The binder covers a largely hydrophobic surface, formed mainly by strands and loops, on the phosphatidylglycerol/phosphatidylinositol transfer protein from Mycena. It is a 67-residue minibinder whose first helix supplies most of the starting interface. All structures and binding outcomes here are computed, with no support from experiment.

Target sequence: MLLRIFALLVGFLNFVHAWEYVNCGTGLIDIESIVLQPEIPIAGEQLTVTIKGRATQTIEARATADVTVKLGLVKLIQKRFDVCAEVARLPGLGISCPVEDREWHTIQQTVTLPKEIPKSKFNIQVRGSTAKNEPMLCLDLKLDFMSSAGSIFRAPF

Starting binder sequence: SNSSSSSSSFQALIQMIFFKAIMEVMIAFLRLNGGGDDKKADKLIEKFMKEMEKEAEKFFKQMAKQQ

Computed backbone of the complex, before any changes:
Amino acid sequence: MLLRIFALLVGFLNFVHAWEYVNCGTGLIDIESIVLQPEIPIAGEQLTVTIKGRATQTIEARATADVTVKLGLVKLIQKRFDVCAEVARLPGLGISCPVEDREWHTIQQTVTLPKEIPKSKFNIQVRGSTAKNEPMLCLDLKLDFMSSAGSIFRAPF
Amino acid sequence: SNSSSSSSSFQALIQMIFFKAIMEVMIAFLRLNGGGDDKKADKLIEKFMKEMEKEAEKFFKQMAKQQ
Repeated sequence: MLLRIFALLVGFLNFVHAWEYVNCGTGLIDIESIVLQPEIPIAGEQLTVTIKGRATQTIEARATADVTVKLGLVKLIQKRFDVCAEVARLPGLGISCPVEDREWHTIQQTVTLPKEIPKSKFNIQVRGSTAKNEPMLCLDLKLDFMSSAGSIFRAPF
Repeated sequence: SNSSSSSSSFQALIQMIFFKAIMEVMIAFLRLNGGGDDKKADKLIEKFMKEMEKEAEKFFKQMAKQQ
């Protein structure tokens, strides 16, 4: 009886969390955690993403990242970029590859979500590669908006 | 050598990757919300891009101060 109640509670908790991620990487960029605040994203409001990670090896120039956004199995967007070149373009920072730092860092970003978010499951694939095309970063994120709390019921015609 | 400069390099790299990822997700949302009206979607995307650039500048400016 208690075990079956626990299984139902675990299932319920999964629905309370509108997102999850899988670290499929080899640890070249070691991602310890990704946290969303609020844990259930609200349409039209701010969402803060907190990432804790480190490099376990030197990250050389011309490392690339590939971001793919899917709705179910349908690829909506796929973009590849030279990460080190993008960072080097930032004026006044003087930051470039190679990245030799091996310490843990916590990174935060805030974004304002659109007023309407489609009721769908979104898969986001982030793939980082070294200059030699070795896997550097591998993340699969799932955002579940099938039952989003902030959805607005559309009026008839 | 100055480890503060190296620390900023990793933060900037990871921040850029996740900034780009978040940006592409938001663009996908805005395209779907445009309801097939490409010009409406493009206008919403342009406004979003300007807001994200402003937020990115604030973040990287703060990161430079922490060096």

Each variant introduces substitutions into the baseline, the best binder up to that point.

## Variant 1: S9A

Binder Ser9 rests against target Val99. Alanine is predicted to be tolerated, leaving the baseline unchanged. It only grazes target Ile95, Ser96 and Val99, and the result suggests that the hydroxyl contributes little.

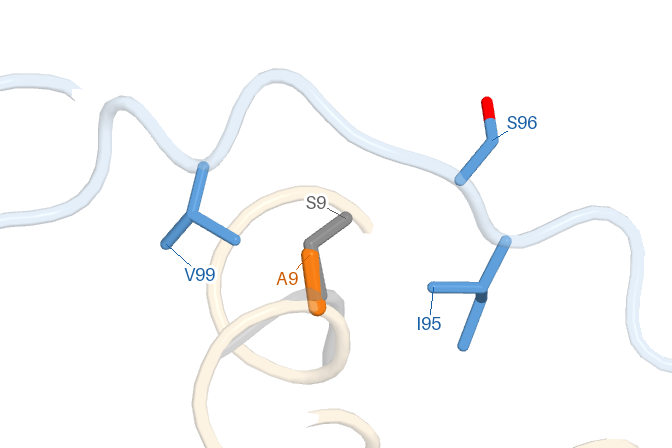
S9A near target Ile95, Ser96 and Val99, with the old side chain gray, the new one orange and target residues blue. Here and below, any dashes link polar atoms that lie close in one sampled model; the discussion ignores those that don't recur across predictions.

## Variant 2: A12I+F19I+F59L+A64M

Binder Ala12 touches target Val87 and Ile95, Phe19 meets target Gln109, Phe59 brushes target Ile107 and Gln108, and Ala64 contacts target Leu93. The combination is predicted to be damaging and is discarded. Ile12 adds target Leu93, but Ile19 hardly reaches Gln109, and Leu59 and Met64 lack stable partners. These losses may outweigh the gain.

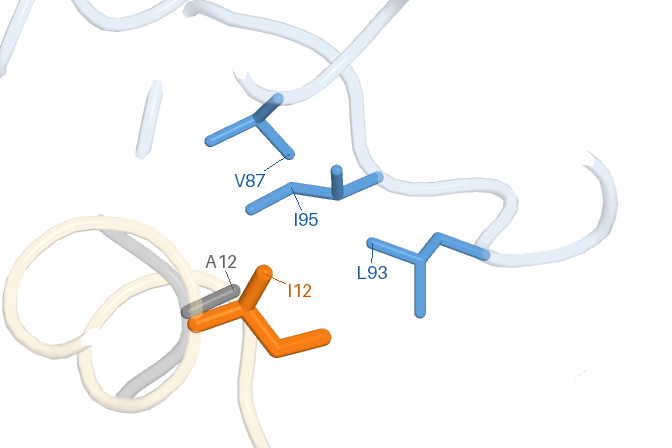
A12I beside target Val87, Leu93 and Ile95.

## Variant 3: K20R

Binder Lys20 lies against target Phe81 and forms a salt bridge with target Glu86. The predicted effect is neutral, so the baseline stands. Arginine keeps both interactions, as expected of another long, positively charged side chain.

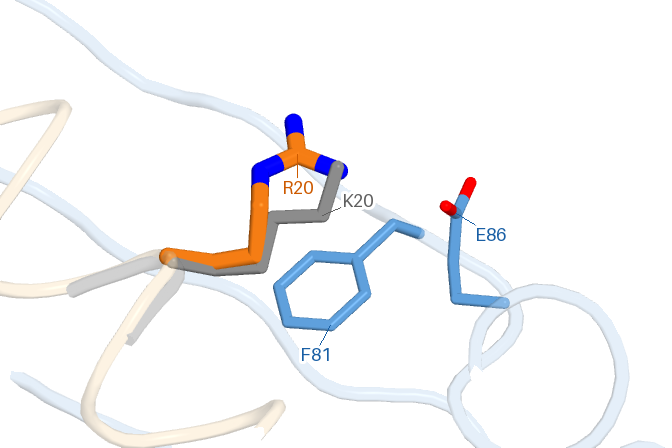
K20R with target Phe81 and Glu86.

## Variant 4: F10N+I17Y+F19Q

Binder Phe10 sits among target Ile29, Gly53, Arg54, Ala55, Val99 and His105. Ile17 touches target Ala65, Val83 and Leu137, and Phe19 meets target Gln109. Predicted to be damaging, this set is dropped. Asn10 hydrogen-bonds to the target Asp101 backbone but sheds much of the ring's packing, Tyr17 extends its contacts, and Gln19 only skims Gln109. Lost nonpolar packing at position 10 is a plausible cause, though not an isolated one.

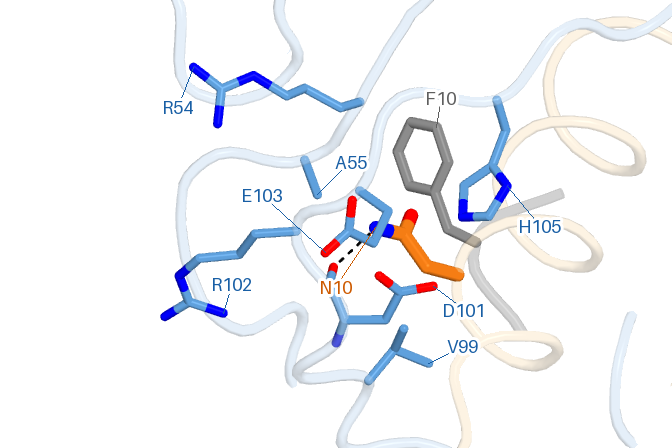
F10N among target Arg54, Ala55, Val99, Asp101 and His105.

## Variant 5: F29E

Binder Phe29 contacts target Pro114, Ile117, Pro118, Phe122 and Phe145. Glutamate is predicted to be tolerated but is not adopted. It retains these partners except Pro114 and hydrogen-bonds to target Ser120, which may offset the cost of a charge in nonpolar surroundings.

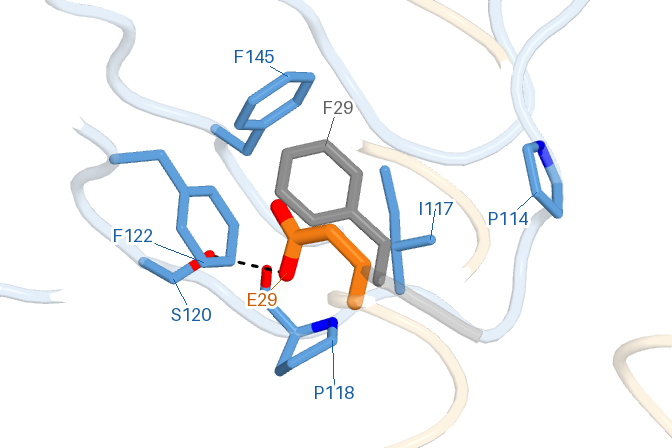
F29E near target Pro114, Ile117, Ser120 and Phe122.

## Variant 6: I14M

Binder Ile14 touches target Ile29 and Ile107. Methionine is predicted to be advantageous and enters the baseline. It keeps Ile107 and exchanges Ile29 for target Gly53 and His105, while the backbones of binder Ser7 and Ser9 gain hydrogen bonds to target His105 and Asp101, respectively. A flexible, unbranched chain may let this end of the helix settle better.

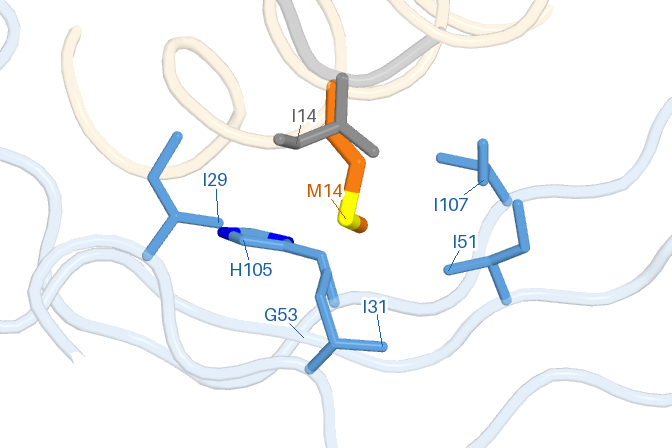
I14M with target Ile29, Gly53, His105 and Ile107.

## Variant 7: F18L

In this baseline, binder Phe18 meets target Ile31, Ile51, Ile107 and Leu139. The substitution is carried forward, as it is predicted to be advantageous. Leucine contacts target Val49, Ile51, Ile107 and Gln109, and its smaller hydrophobic side chain may fit these strands more comfortably.

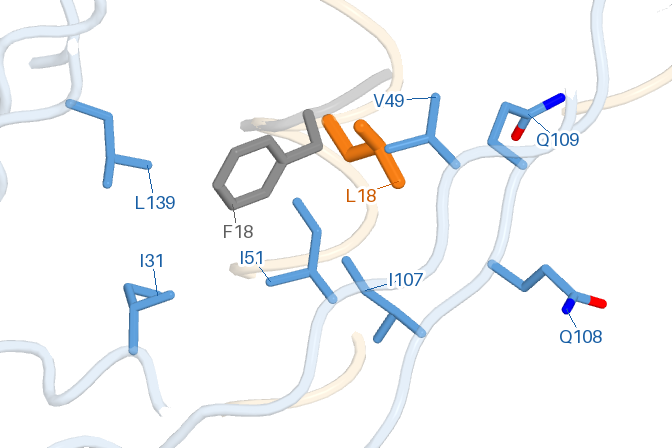
F18L among target Val49, Ile51, Ile107 and Gln109.

## Variant 8: S6Y+S9V+Q15Y+A28L

Binder Ser6 grazes target Asp101, while Ser9 bonds to it through its backbone and touches target Ile95 and Val99. Gln15 hydrogen-bonds to target Gln108 and Gln109, and Ala28 lies against target Val69 and Leu76. This variant is predicted to be severely damaging and is rejected. It cannot be placed reliably on the target, so crowding by the larger side chains remains a conjecture.

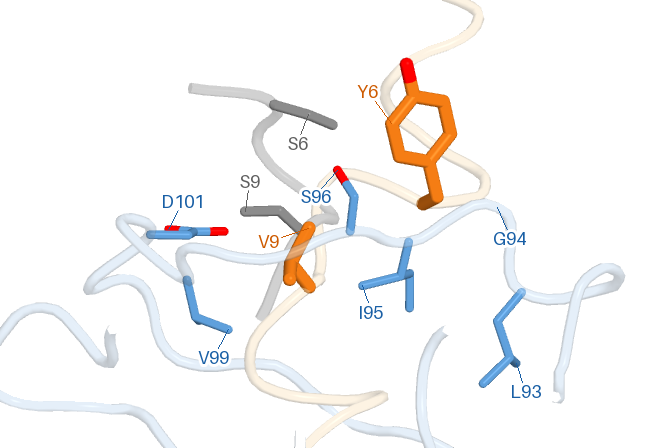
S6Y+S9V near target Ile95, Val99 and Asp101.

## Variant 9: L32K

Binder Leu32 nestles against target Leu76, Pro118 and Phe122. Lysine is predicted to be damaging, so leucine stays. Lys32 keeps Pro118 and reaches target Leu71 but loses Leu76 and Phe122, suggesting that a charged chain suits this hydrophobic patch poorly.

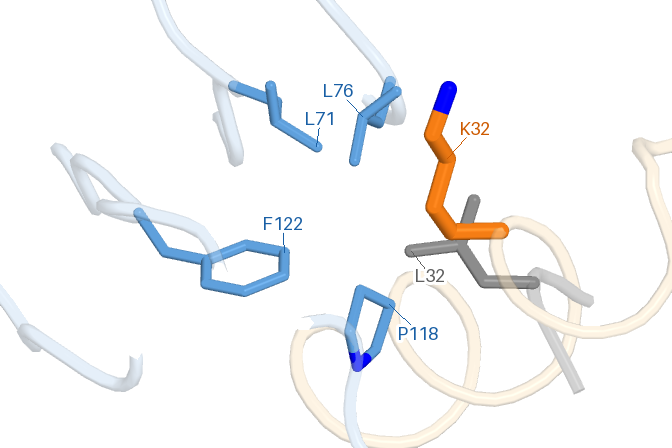
L32K with target Leu71, Leu76, Pro118 and Phe122.

## Variant 10: M16I

Binder Met16 touches target Glu86, Val87 and Leu90. The exchange is predicted to be tolerated, and the baseline is unaltered. Isoleucine has the same partners, so either nonpolar shape appears adequate.

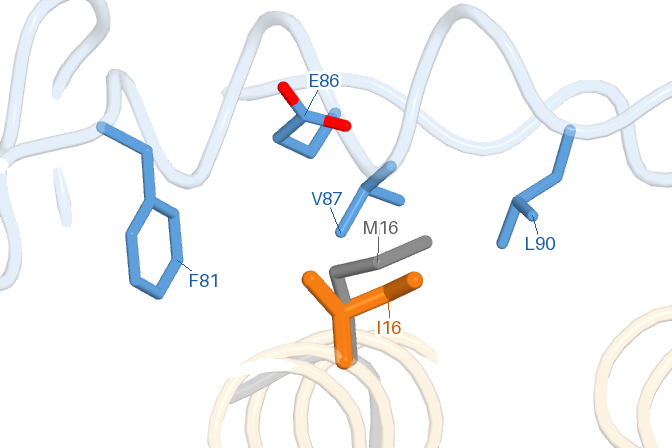
M16I beside target Glu86, Val87 and Leu90.

## Variant 11: E24T

Binder Glu24 lies along target Val67, Ile77 and Lys79. Threonine is predicted to make little difference and is not retained. The same contacts persist, implying that packing matters more here than negative charge.

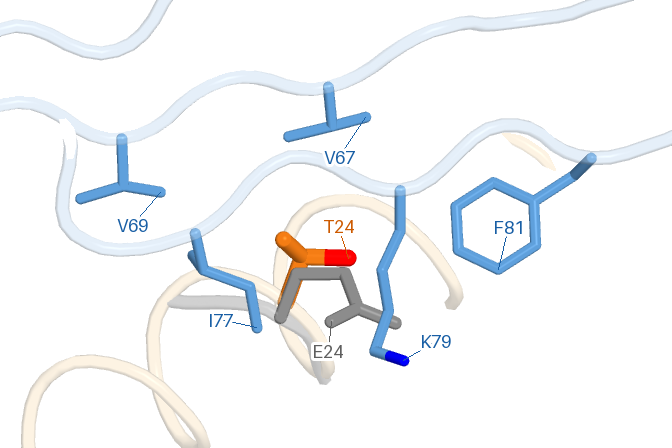
E24T near target Val67, Ile77 and Lys79.

## Variant 12: K20R+V25L+M52Y

Binder Lys20 engages target Phe81 and Glu86, Val25 touches target Ile124, and Met52, on the second helix, brushes target Gln109. Together the substitutions are predicted to be advantageous, and all join the baseline. Arg20 preserves the salt bridge, Leu25 adds target Val69, and Tyr52 rests on target Val111. Because K20R alone is neutral in an earlier background, fuller packing at position 25, 52 or both is the likelier explanation.

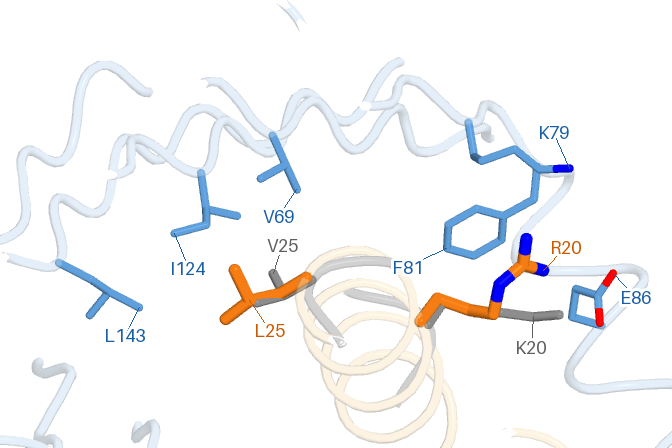
K20R+V25L with target Val69, Phe81, Glu86 and Ile124.

## Variant 13: S8Y+I22F+F29Y+N33R

Binder Ser8 skims target Ile95, Asp101 and His105, and Ile22 touches target Val49, Gln109 and Val111. Phe29 meets target Pro114, Ile117 and Phe122, while Asn33 hydrogen-bonds to the target Glu116 backbone. The set is predicted to be damaging and is abandoned. Tyr8 rests on Ile95, Phe22 keeps only Val111, and Arg33 disengages. Tyr29 takes over the Glu116 bond but loses Ile117 and Phe122. Poorer packing may contribute, although no single substitution can be blamed.

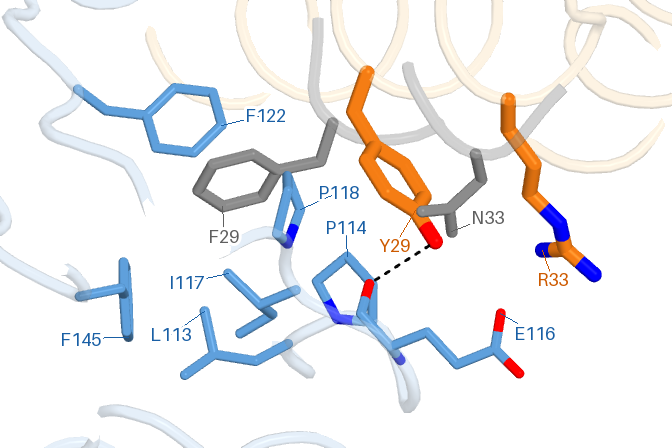
F29Y+N33R near target Pro114, Glu116, Ile117 and Pro118.

## Variant 14: F10L

Binder Phe10 now contacts target Ile29, Gly53, Arg54, Ala55, Ile59, Asp101 and His105. Leucine is predicted to be tolerated, without displacing the baseline. It keeps Arg54, Ala55, Asp101 and His105, including the backbone hydrogen bond to Asp101, so an aromatic ring seems dispensable.

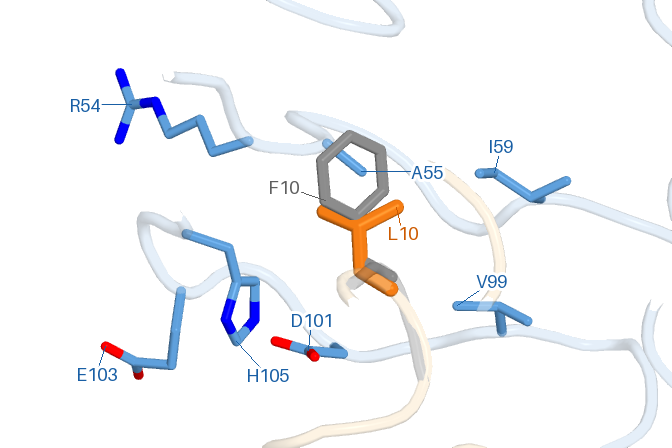
F10L among target Arg54, Ala55, Asp101 and His105.

## Variant 15: S8M+F10Y+L25R+A28M

Binder Ser8 lightly touches the target, and Phe10 occupies the site around target Ala55 and His105. Leu25 meets target Val69 and Ile124, and Ala28 meets target Val69 and Leu76. The prediction is severely damaging, and the baseline holds. No dependable binding geometry emerges. A buried charge at position 25 or excess bulk at 28 could be responsible, but neither is tested alone.

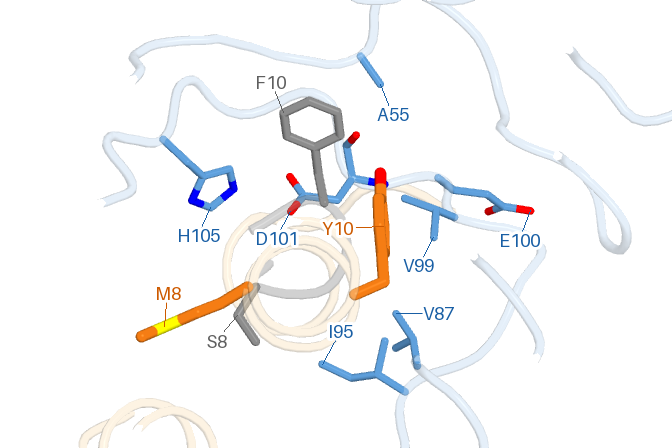
S8M+F10Y laid onto the baseline's pose, near target Ala55, Ile95, Asp101 and His105.

## Variant 16: S7Y+R20M+F29I

The backbone of binder Ser7 hydrogen-bonds to target His105, Arg20 pairs with target Glu86, and Phe29 touches target Pro114, Ile117 and Phe122. This combination is predicted to be damaging and is set aside. Tyr7 shifts to target Leu93 and Ile95, Met20 lies against target Lys79 and Phe81, and Ile29 keeps the ring's partners. Loss of the salt bridge or the His105 bond may explain the decline.

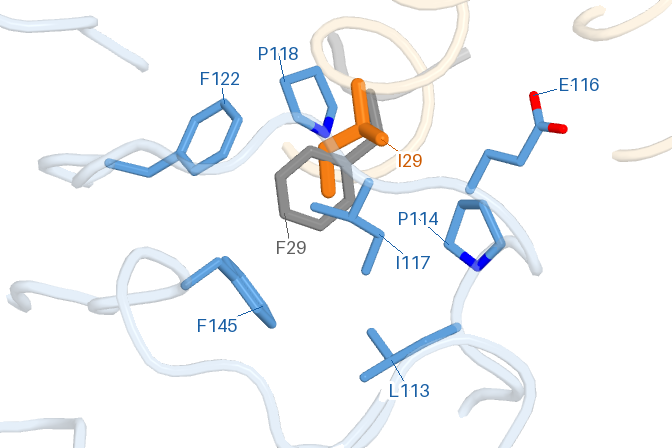
F29I beside target Pro114, Ile117 and Phe122.

## Variant 17: S5K+M16I+F29A+N33A

Binder Ser5 grazes target Glu100, and Met16 touches target Glu86, Val87 and Leu90. Phe29 contacts target Pro114, Ile117 and Phe122, and Asn33 bonds to the target Glu116 backbone. Predicted to be advantageous, this variant becomes the baseline. Lys5 has no lasting contact, Ile16 keeps its partners, Ala29 retains Ile117 and Phe122, and Ala33 meets target Glu116 and Pro118. Binder Leu25 also gains target Phe122. The alanines may accommodate the neighboring target loop better, but their contribution is not isolated.

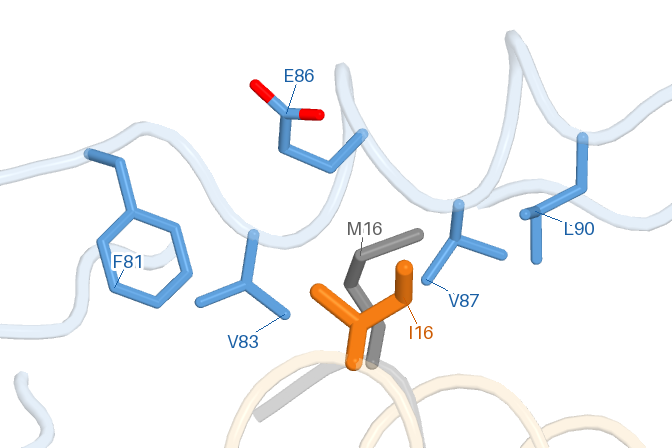
M16I with target Phe81, Val83, Glu86, Val87 and Leu90.

## The resulting design

The best design is variant 17, which carries S5K+I14M+M16I+F18L+K20R+V25L+F29A+N33A+M52Y. Its interface is modelled with confidence and is predicted to be far better than the starting one.

Final sequence: SNSSKSSSSFQALMQIILFRAIMELMIAALRLAGGGDDKKADKLIEKFMKEYEKEAEKFFKQMAKQQ

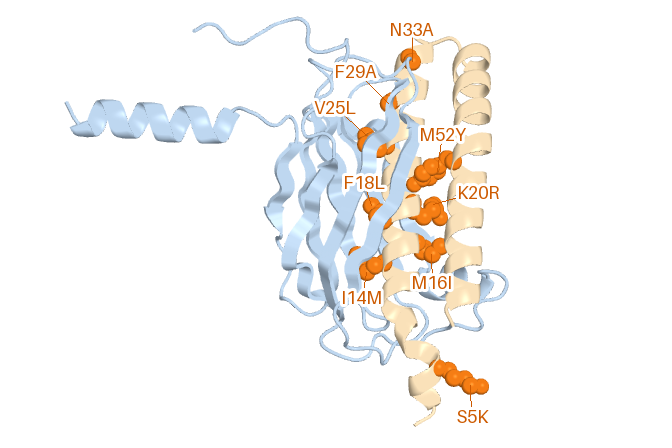
The final complex, with the target pale blue, the binder pale orange and side chains that differ from the start as orange spheres.

## What the predictions favor

The predictions favor a long helix with a mostly aliphatic face. In the binder, Met14 near target Ile107 and Leu18 near target Val49 and Ile51 have the clearest support, each being advantageous alone. Binder position 10 accepts phenylalanine or leucine, 16 methionine or isoleucine, and 24 glutamate or threonine, while Leu32 covers target Leu76 and Phe122. Polar contacts include lysine or arginine at binder position 20, opposite target Glu86, and binder Gln15, opposite target Gln108 and Gln109. Binder Leu25, Tyr52, Ala29 and Ala33 are favored only as parts of combinations.

The clearest feature to avoid is lysine at binder position 32. With less certainty, since the evidence comes from combined substitutions, the predictions also disfavor a small polar residue at 10, loss of the positive charge at 20, arginine at 25 and bulky replacements for Ala28.